# Editing a nanobody against a Rickettsia HEAT repeat protein

The target is a HEAT repeat protein from Rickettsia.

Target sequence: MIMSEEEYRNQPDVIDLSEWEKTFYYLIYVGHYKDYDDALDILTQNLRNPEELIQVAAVEAIGRLVERFYNIKEDLILPLLFENLKSTSEKINATNLTLVSIVICIPRLERKVYLEYFKKNLKFLSHKKLKIFIDKTLINSLKNEKEKIEFILGFCQNSLNYQEALEICLYFLKKNESTEINSAAFVGLTYIIARFQKIELKAILPFITKYLKHSSIGSDL

Starting nanobody, numbered sequentially along the chain: QLQLVESGGGLVQPGGSLRLSCEASGFTLSNYDMGWYRQAPGKQRELVAFISYRGITIYADSVKGRFTISRDNAKNTVYLQMNSLRPEDTAIYYCAKFSSGPRDPKPPGKVYWGKGTPVTVSS

Predicted structure:
């Protein structure tokens, strides 16, 4: 159940915390559980809170919001985040991690530009670590079939990175969790083949032959 | 079952260092926000350091620059490196697991505590 700020702050595990802790955890709660519009409004208001720790909480929570909704008002949020990078404050680490989440989760952004920035400025965000971050954070946060289908299709329709989109589709095909998810992965492959004019037949063929034995999936190829 | 086991506390002189460890079992550490709290005699429990599942670290002002929280996911262990210790750092230190994480669909309502490890800083 979604709680108001007052309800959140009066919980048994929260009520005895200091005032800054209550605010800190409430903002984490907002990013993790509240509806998109309400969460974005609350978190944006706190990106410039007088207390730096609260600013850090708001930045972290925006990262969680983006990972839940695969969307953000980038014209509003990105300038505020890049302003953080001009200082020497402790906000830089949280800001860079949230920028990674934005770049990963919002395919309409040109990841090549941001990935080169991250490679230059964040050692742990090498291309391999960025892929592990996607696999561990985004995929593990998808709880049900609907979320997985929406992720596959949205990522493949909007990604500017062929190899990442291919790997997402192949990941779900290897998992073989359901016919519906497998169909979404094949539809996703058709999107990226059409968009990038590329096909990795050796990587795709095993799944084509496997699923041609199930006539419903084979008809989509 | 979920368990948090702290170790590494003890008696140390001012200016000394200690490294606290928190071994977790019953859950995958890297999927959760973790923290260290402390409670001095006659005082309220307070957050000392926080590490998010995404990897940010946050410190109480009283320990910034002296304490470092980290995790080793292969060992399912969270650490607190405490340097330049002061008498006011004397407390029982608790490892904490927050209930919220990317896989928990319910609002966080509970913080899971370890049994604590005592730290005494005195001459």
């Amino acid at each position: 159940m979604i709680m108001s700020e007052e309800e959140y702050r009066n919980q048994p595990d929260v009520i005895d915390l200091s005032e800054w802790e209550k605010t800190f955890y409430y903002l984490i709660y907002v990013g993790h559980y509240k509806d998109y519009d309400d969460a974005l409004d609350i978190l944006t208001q706190n990106l410039r809170n007088p207390e730096e720790l609260i600013q850090v909480a708001a930045v972290e929570a925006i990262g969680r919001l983006v990972e839940r909704f695969y969307n953000i008002k980038e014209d509003l949020i990105l300038p505020l985040l890049f302003e953080n990078l001009k200082s020497t404050s402790e906000k830089i680490n949280a800001t860079n991690l949230t920028l990674v989440s934005i770049v990963i989760c919002i395919p309409r952004l040109e990841r090549k530009v941001y990935l080169e920035y991250f490679k230059k400025n964040l050692k742990f965000l090498s291309h391999k670590k960025l892929k592990i971050f996607i696999d561990k954070t985004l995929i593990n946060s998808l709880k049900n079939e609907k979320e997985k289908i929406e992720f596959i299709l949205g990522f493949c329709q909007n990604s500017l990175n062929y190899q990442e989109a291919l790997e997402i589709c192949l990941y779900f095909l290897k998992k073989n969790e359901s016919t519906e998810i497998n169909s979404a992965a094949f539809v996703g492959l058709t999107y990226i083949i059409a968009r990038f004019q590329k096909i990795e037949l050796k990587a795709i063929l095993p799944f084509i032959t496997k699923y041609l034995k199930h006539s419903s999936i084979g008809s989509d190829l | 079952q979920l368990q948090l086991v702290e170790s590494g506390g003890g008696l140390v002189q001012p200016g000394g260092s200690l490294r606290l460890s928190c071994e977790a079992s019953g859950f995958t550490l890297s999927n959760y926000d973790m923290g260290w709290y402390r409670q001095a005699p006659g005082k309220q429990r307070e957050l000392v350091a926080f590490i998010s599942y995404r990897g940010i670290t946050i410190y109480a002002d009283s320990v910034k620059g002296r304490f470092t929280i980290s995790r080793d996911n292969a060992k399912n262990t969270v650490y607190l490196q405490m340097n330049s210790l002061r008498p006011e750092d004397t407390a029982i230190y608790y490892c904490a697991k927050f209930s919220s994480g990317p896989r928990d669909p319910k609002p966080p309502g509970k913080v899971y505590w370890g049994k604590g490890t005592p730290v005494t800083v005195s001459s």

Every structure and binding outcome here is a computer prediction, not a measurement.

## 1. p.Tyr53Phe

How does p.Tyr53Phe alter the way the binder recognises the target? Predicted recognition worsens sharply, so the starting design stays.

In the binder's CDR2 loop, Tyr53 lies against target Arg64 and hydrogen-bonds to target Glu67. Phenylalanine keeps the ring but lacks the hydroxyl, and this design cannot be placed reliably on the target. The hydroxyl probably helps the ring settle among these charged residues.

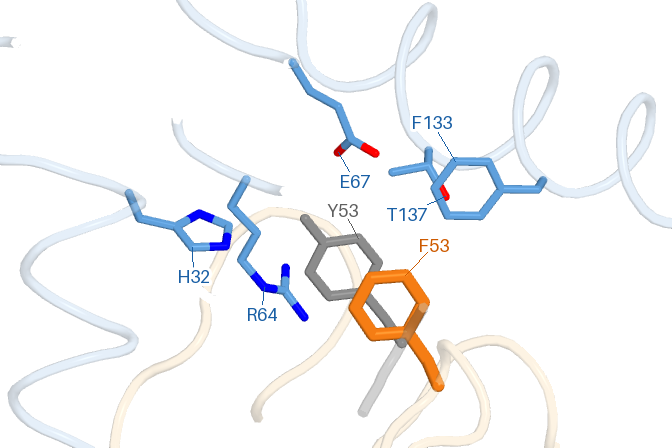
The site of p.Tyr53Phe, with the old side chain gray, the new one orange, and target residues including His32, Arg64 and Glu67 blue. Here and below, any dashes link polar atoms that lie close in one sampled model; only those that persist from model to model count as bonds in the text.

## 2. p.Phe50Trp

Would you call p.Phe50Trp a gain or a loss for binding? Seemingly a gain, by prediction, and this becomes the best design so far.

Binder Phe50, in CDR2, rests on target Phe24 and Tyr25. Tryptophan keeps both contacts and also reaches target Ile28. Its larger ring system plausibly covers more of this hydrophobic helix face.

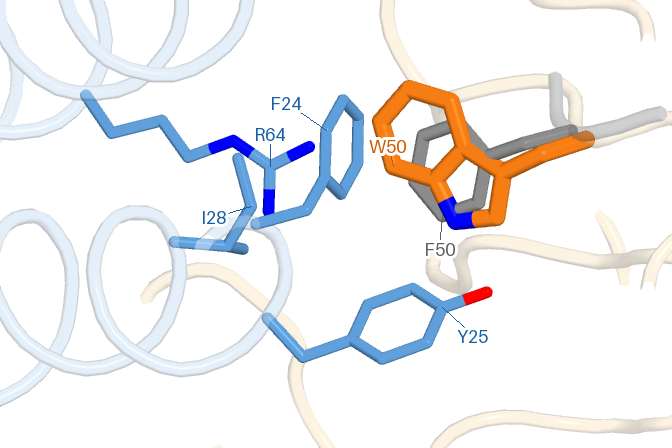
The p.Phe50Trp edit beside target Phe24, Tyr25, Ile28 and Arg64.

## 3. p.Ile58Leu/p.Gly101Pro

Which label fits p.Ile58Leu/p.Gly101Pro: beneficial, detrimental or neutral? Strongly detrimental to predicted binding, and neither edit is kept.

In CDR2, Ile58 contacts target Phe24, Leu53 and Val56, whereas leucine misses Val56. In CDR3, the backbone of Gly101 hydrogen-bonds to target His32, whereas proline only grazes His32 and Tyr33. Binder Trp50 also loses target Ile28, and binder Val111 its backbone bond to target Asp13. Leucine branches differently, and proline restricts the backbone and has no amide hydrogen, so either could be responsible.

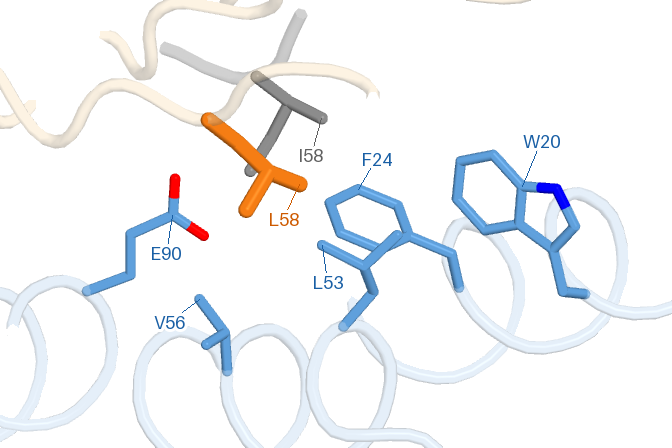
The p.Ile58Leu edit with target Trp20, Phe24, Leu53 and Val56.

## 4. p.Arg54Leu/p.Ile58Met

How does p.Arg54Leu/p.Ile58Met compare in affinity with the best design so far? It is predicted to fall far short, and both edits are dropped.

Arg54 of CDR2 forms salt bridges with target Glu60 and Glu67, and hydrogen-bonds to target Ser101 and the Leu97 backbone. A leucine side chain can do none of this. Methionine, meanwhile, puts a flexible chain where binder Ile58 fits against hydrophobic residues. No dependable binding arrangement emerges. Losing the positive charge is a likely cause, but the two edits cannot be separated.

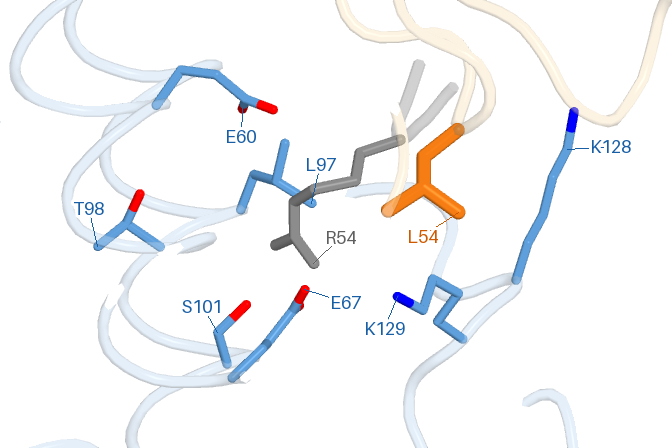
The p.Arg54Leu edit among target residues including Glu60, Glu67, Leu97 and Ser101.

## 5. p.Ile58Gly

What does p.Ile58Gly do to recognition of the target? Computed recognition becomes much worse, so isoleucine stays.

Glycine removes the CDR2 side chain that meets target Phe24, Leu53 and Val56, and the binder's placement becomes uncertain. This single edit shows that position 58 matters in its own right, probably through hydrophobic fit, although glycine may also loosen the backbone.

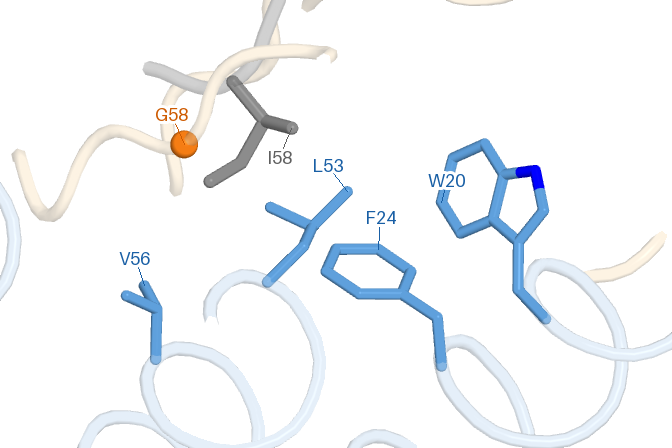
The p.Ile58Gly edit facing target Trp20, Phe24, Leu53 and Val56.

## 6. p.Ser52Arg

In your view, is p.Ser52Arg a gain or a loss for binding? The prediction points to a loss, and serine remains.

Ser52 of CDR2 only brushes target Glu60 and Arg64 in the best design so far. Arginine reaches target Phe24 and forms salt bridges with Glu60 and Glu90, but the binder shifts. Its Asp33 loses a salt bridge to target Arg64, its Tyr37 a hydrogen bond to target Tyr25, and its Trp50 the contact with target Ile28. New hydrogen bonds from binder Asp33 and Trp50 to Tyr25 apparently do not compensate. Arginine seems too large for the existing fit.

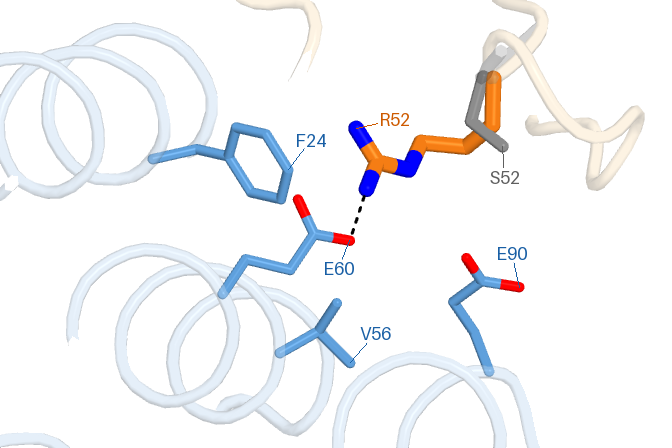
The p.Ser52Arg edit with target Phe24, Val56, Glu60 and Glu90, the old binder laid onto the new pose.

## 7. p.Pro108Tyr

Is p.Pro108Tyr beneficial, detrimental or neutral? Detrimental, as modelled, so proline is retained.

Pro108 of CDR3 nestles against target Met3, Tyr29 and Tyr33, with a backbone hydrogen bond to Gln11. Tyrosine instead meets target Tyr25, Ile28 and Tyr29, with a backbone bond to Tyr8. Binder Lys64 gains a salt bridge to target Glu52, but binder Val111 loses its bond to target Asp13. Proline's rigidity may hold the loop in a shape worth more than the new contacts.

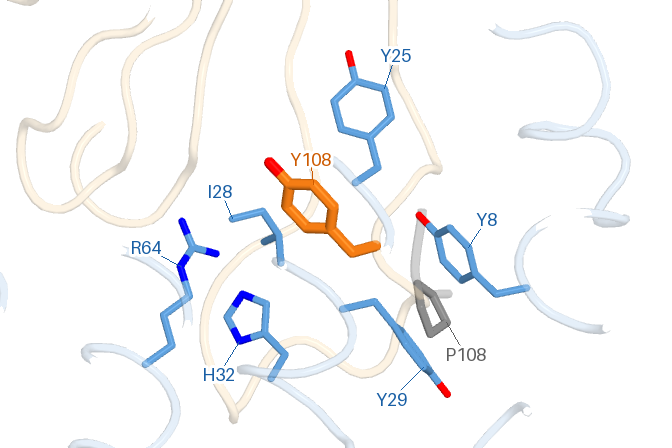
The p.Pro108Tyr edit near target Tyr8, Tyr25, Ile28 and Tyr29, the old binder superimposed on the new pose.

## 8. p.Val111Asn

Where does p.Val111Asn stand in affinity against the best design so far? Its predicted affinity is far lower, and the edit is discarded.

Val111 of CDR3 makes a backbone hydrogen bond to target Asp13. Asparagine has no lasting contact with the target, and binder Trp50 slips off target Ile28. A side chain can influence a backbone bond: valine branches at its beta carbon and favors an extended chain, which may present the backbone to Asp13.

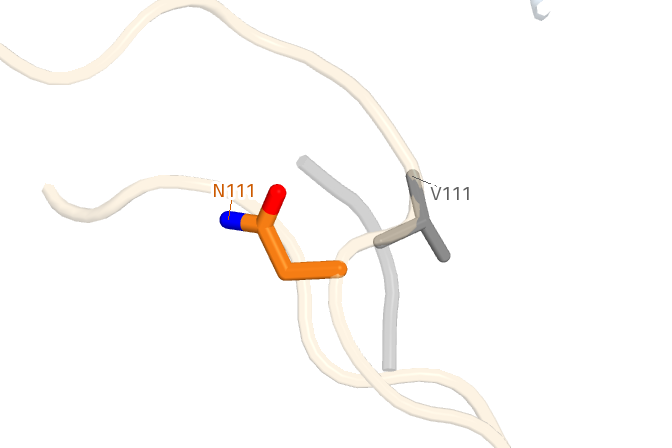
The p.Val111Asn edit, the old binder laid onto the new pose, with no target residue near enough to draw.

## 9. p.Gly101His

How does recognition respond to p.Gly101His? It is predicted to be essentially unchanged, and glycine stays.

Either residue at this CDR3 position makes the backbone hydrogen bond to target His32. Elsewhere, binder Val111 gains contact with target Asp13, while binder Ile58 loses target Val56. There seems to be room for histidine, but little for its ring to do.

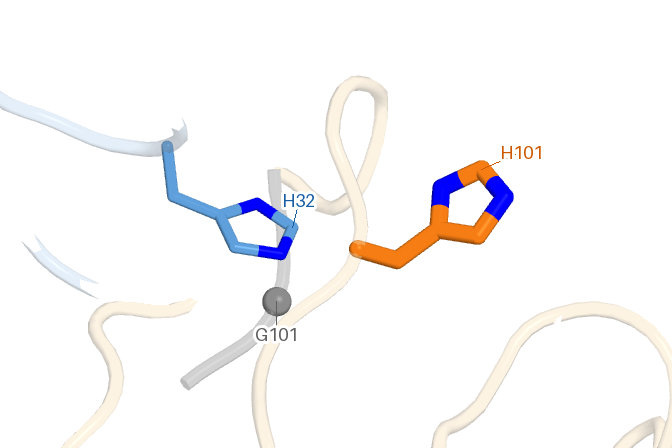
The p.Gly101His edit next to target His32.

## 10. p.Ile56Tyr

Would you expect a gain or a loss from p.Ile56Tyr? Seemingly a loss in computed binding, so the edit is left behind.

Ile56 of CDR2 sits against target Glu60, Ala94 and Leu97. Tyrosine keeps Ala94, trades the others for target Val56 and Asn93, and hydrogen-bonds to the backbone of target Glu90. However, binder Trp50 loses target Ile28, and binder Ile58 loses Val56. The bulky ring appears to make its contacts at its neighbours' expense.

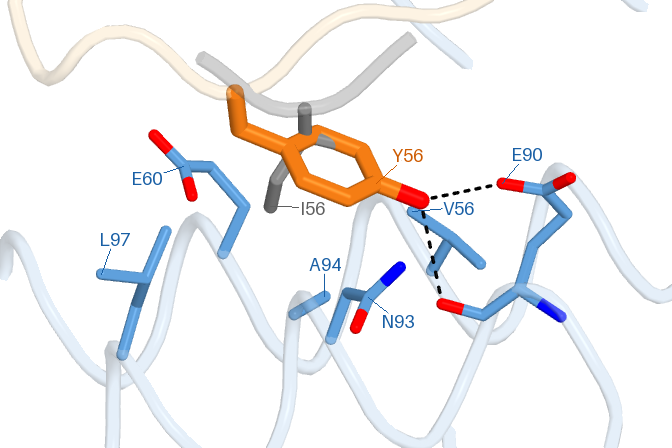
The p.Ile56Tyr edit with target Val56, Glu60, Glu90, Asn93, Ala94 and Leu97.

## 11. p.Ser100Met

Which would you choose for p.Ser100Met: beneficial, detrimental or neutral? Beneficial, by prediction, and it joins Trp50 in the best design so far.

Ser100 of CDR3 scarcely reaches target His32, Tyr33 and Arg64. Methionine lies against target Tyr25, Ile28 and Tyr29 and adds a backbone hydrogen bond to Arg64. A long, pliable, nonpolar side chain probably covers hydrophobic surface that serine leaves unused.

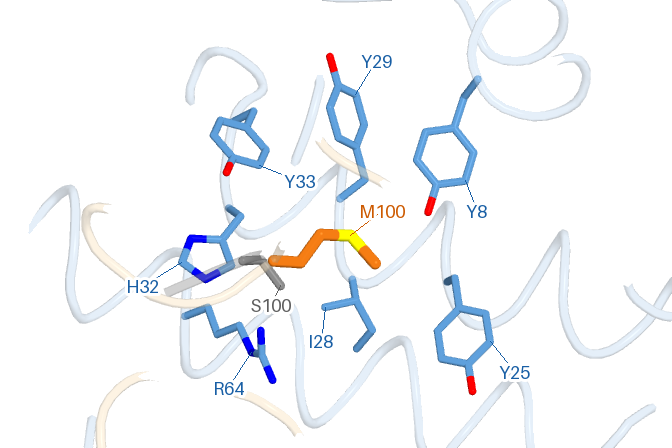
The p.Ser100Met edit among target residues including Tyr25, Ile28, Tyr29, His32 and Arg64.

## 12. p.Gly109Pro/p.Val111Ile

How does the affinity of p.Gly109Pro/p.Val111Ile compare with that of the best design so far? The new design is predicted to outperform it, and both CDR3 edits are carried forward.

Binder Gly109 only skims target Tyr8, Gln11, Asp13 and Val14, whereas proline settles against Met3, Tyr8, Gln11 and Val14. Binder Ile111, beta-branched like valine, preserves the backbone bond to Asp13. Binder Lys110 gains a salt bridge to that same aspartate, Gly101 a backbone bond to target Tyr33, and Tyr37 packing against target Glu21, though Met100 loses its bond to target Arg64. Proline may both add surface and stiffen the loop, but the credit belongs to the pair.

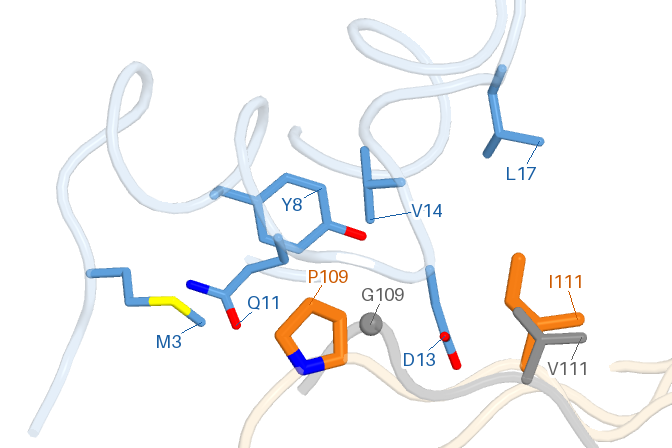
The p.Gly109Pro/p.Val111Ile edits with target Met3, Tyr8, Gln11, Asp13, Val14 and Leu17.

## 13. p.Ser52Thr/p.Ile111Gln

How does p.Ser52Thr/p.Ile111Gln change the way the target is recognised? Modelled recognition worsens greatly, and neither edit survives.

Ser52 of CDR2 now hydrogen-bonds to target Glu60, and Ile111 of CDR3 bonds through its backbone to target Asp13. The edited complex is too uncertain for its contacts to be read. Threonine's extra methyl may crowd its site, or polar glutamine may unsettle the backbone as asparagine seems to, but neither edit is tested alone.

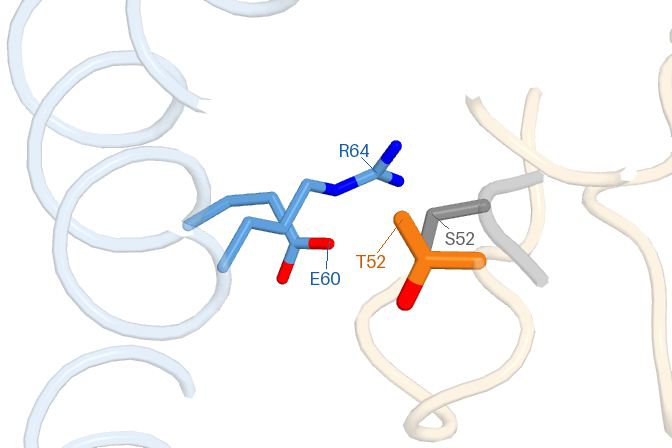
The p.Ser52Thr edit beside target Glu60 and Arg64.

## 14. p.Arg103Trp

Is p.Arg103Trp a gain or a loss for binding, would you say? Seemingly neither: the prediction is a wash, and arginine stays.

Arg103 of CDR3 makes only glancing contact with target Tyr33, and tryptophan finds no stable partner. Binder Gly101 loses its backbone bond to Tyr33 at no evident cost. A large hydrophobic ring presumably offers little where it has nothing to rest on.

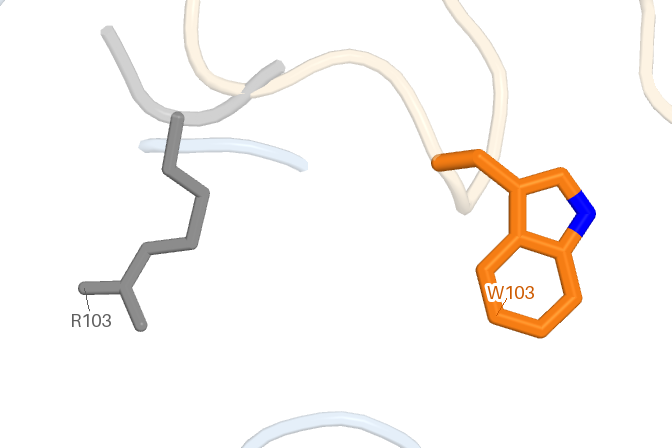
The p.Arg103Trp edit, the old binder superimposed on the new pose, with no target residue close enough to show.

## 15. p.Phe98Ala

Should p.Phe98Ala be labelled beneficial, detrimental or neutral? Detrimental to expected binding, so phenylalanine is kept.

Phe98 of CDR3 leans on target Tyr25, while alanine holds no consistent contact. The binder's framework Tyr37 also loses its hold on target Glu21, and Gly101 its bond to target Tyr33. New hydrogen bonds, from binder Leu47 to Glu21 and binder Arg54 to target Thr98, do not make up the difference. The ring probably supports the surrounding interface as well as its own contact.

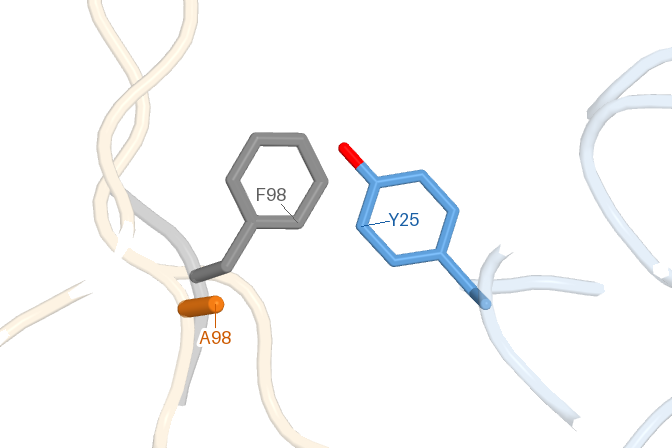
The p.Phe98Ala edit opposite target Tyr25.

## What does this target want from a binder?

The best design overall carries p.Phe50Trp/p.Ser100Met/p.Gly109Pro/p.Val111Ile. It is predicted to bind far better than the start, with a confidently modelled interface.

Final sequence: QLQLVESGGGLVQPGGSLRLSCEASGFTLSNYDMGWYRQAPGKQRELVAWISYRGITIYADSVKGRFTISRDNAKNTVYLQMNSLRPEDTAIYYCAKFSMGPRDPKPPPKIYWGKGTPVTVSS

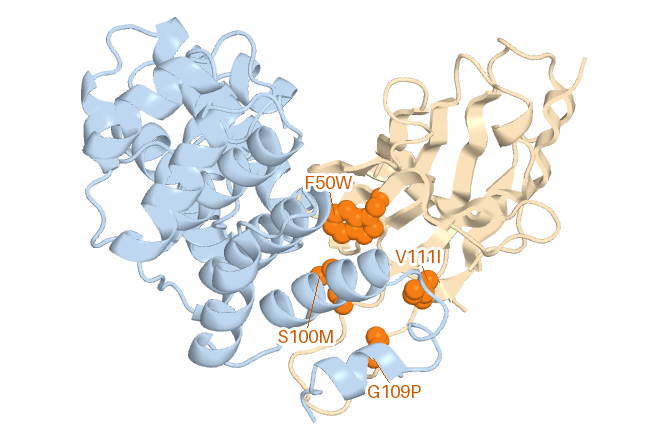
The whole final complex, with the target pale blue, the binder pale orange, and side chains that differ from the start as orange spheres.

The predictions favor hydrophobic cover for the target helix bearing Phe24, Tyr25 and Ile28: tryptophan at binder position 50, isoleucine at 58 and phenylalanine at 98. Methionine is preferred to serine at 100, although in the final complex it rests on target His32, so its exact partners are less certain.

Around target Glu60 and Glu67, they favor keeping the binder's positive Arg54, small Ser52 and compact Ile56, with Asp33 pairing with target Arg64. Binder position 53 prefers tyrosine to phenylalanine, though its bond to Glu67 is absent from the final complex and may not be the whole explanation.

Near the target's N-terminus, they favor proline at binder position 108, together with Pro109 and Ile111 as a pair. A nonpolar, beta-branched residue at 111 appears to maintain the backbone bond to target Asp13, which binder Lys110 also engages.

The predictions argue against stripping the side chain from binder position 58 or 98, making 111 polar, or adding bulk at 52 or 56, where new contacts displace existing ones. Larger rings at 101 and 103 bring no expected benefit.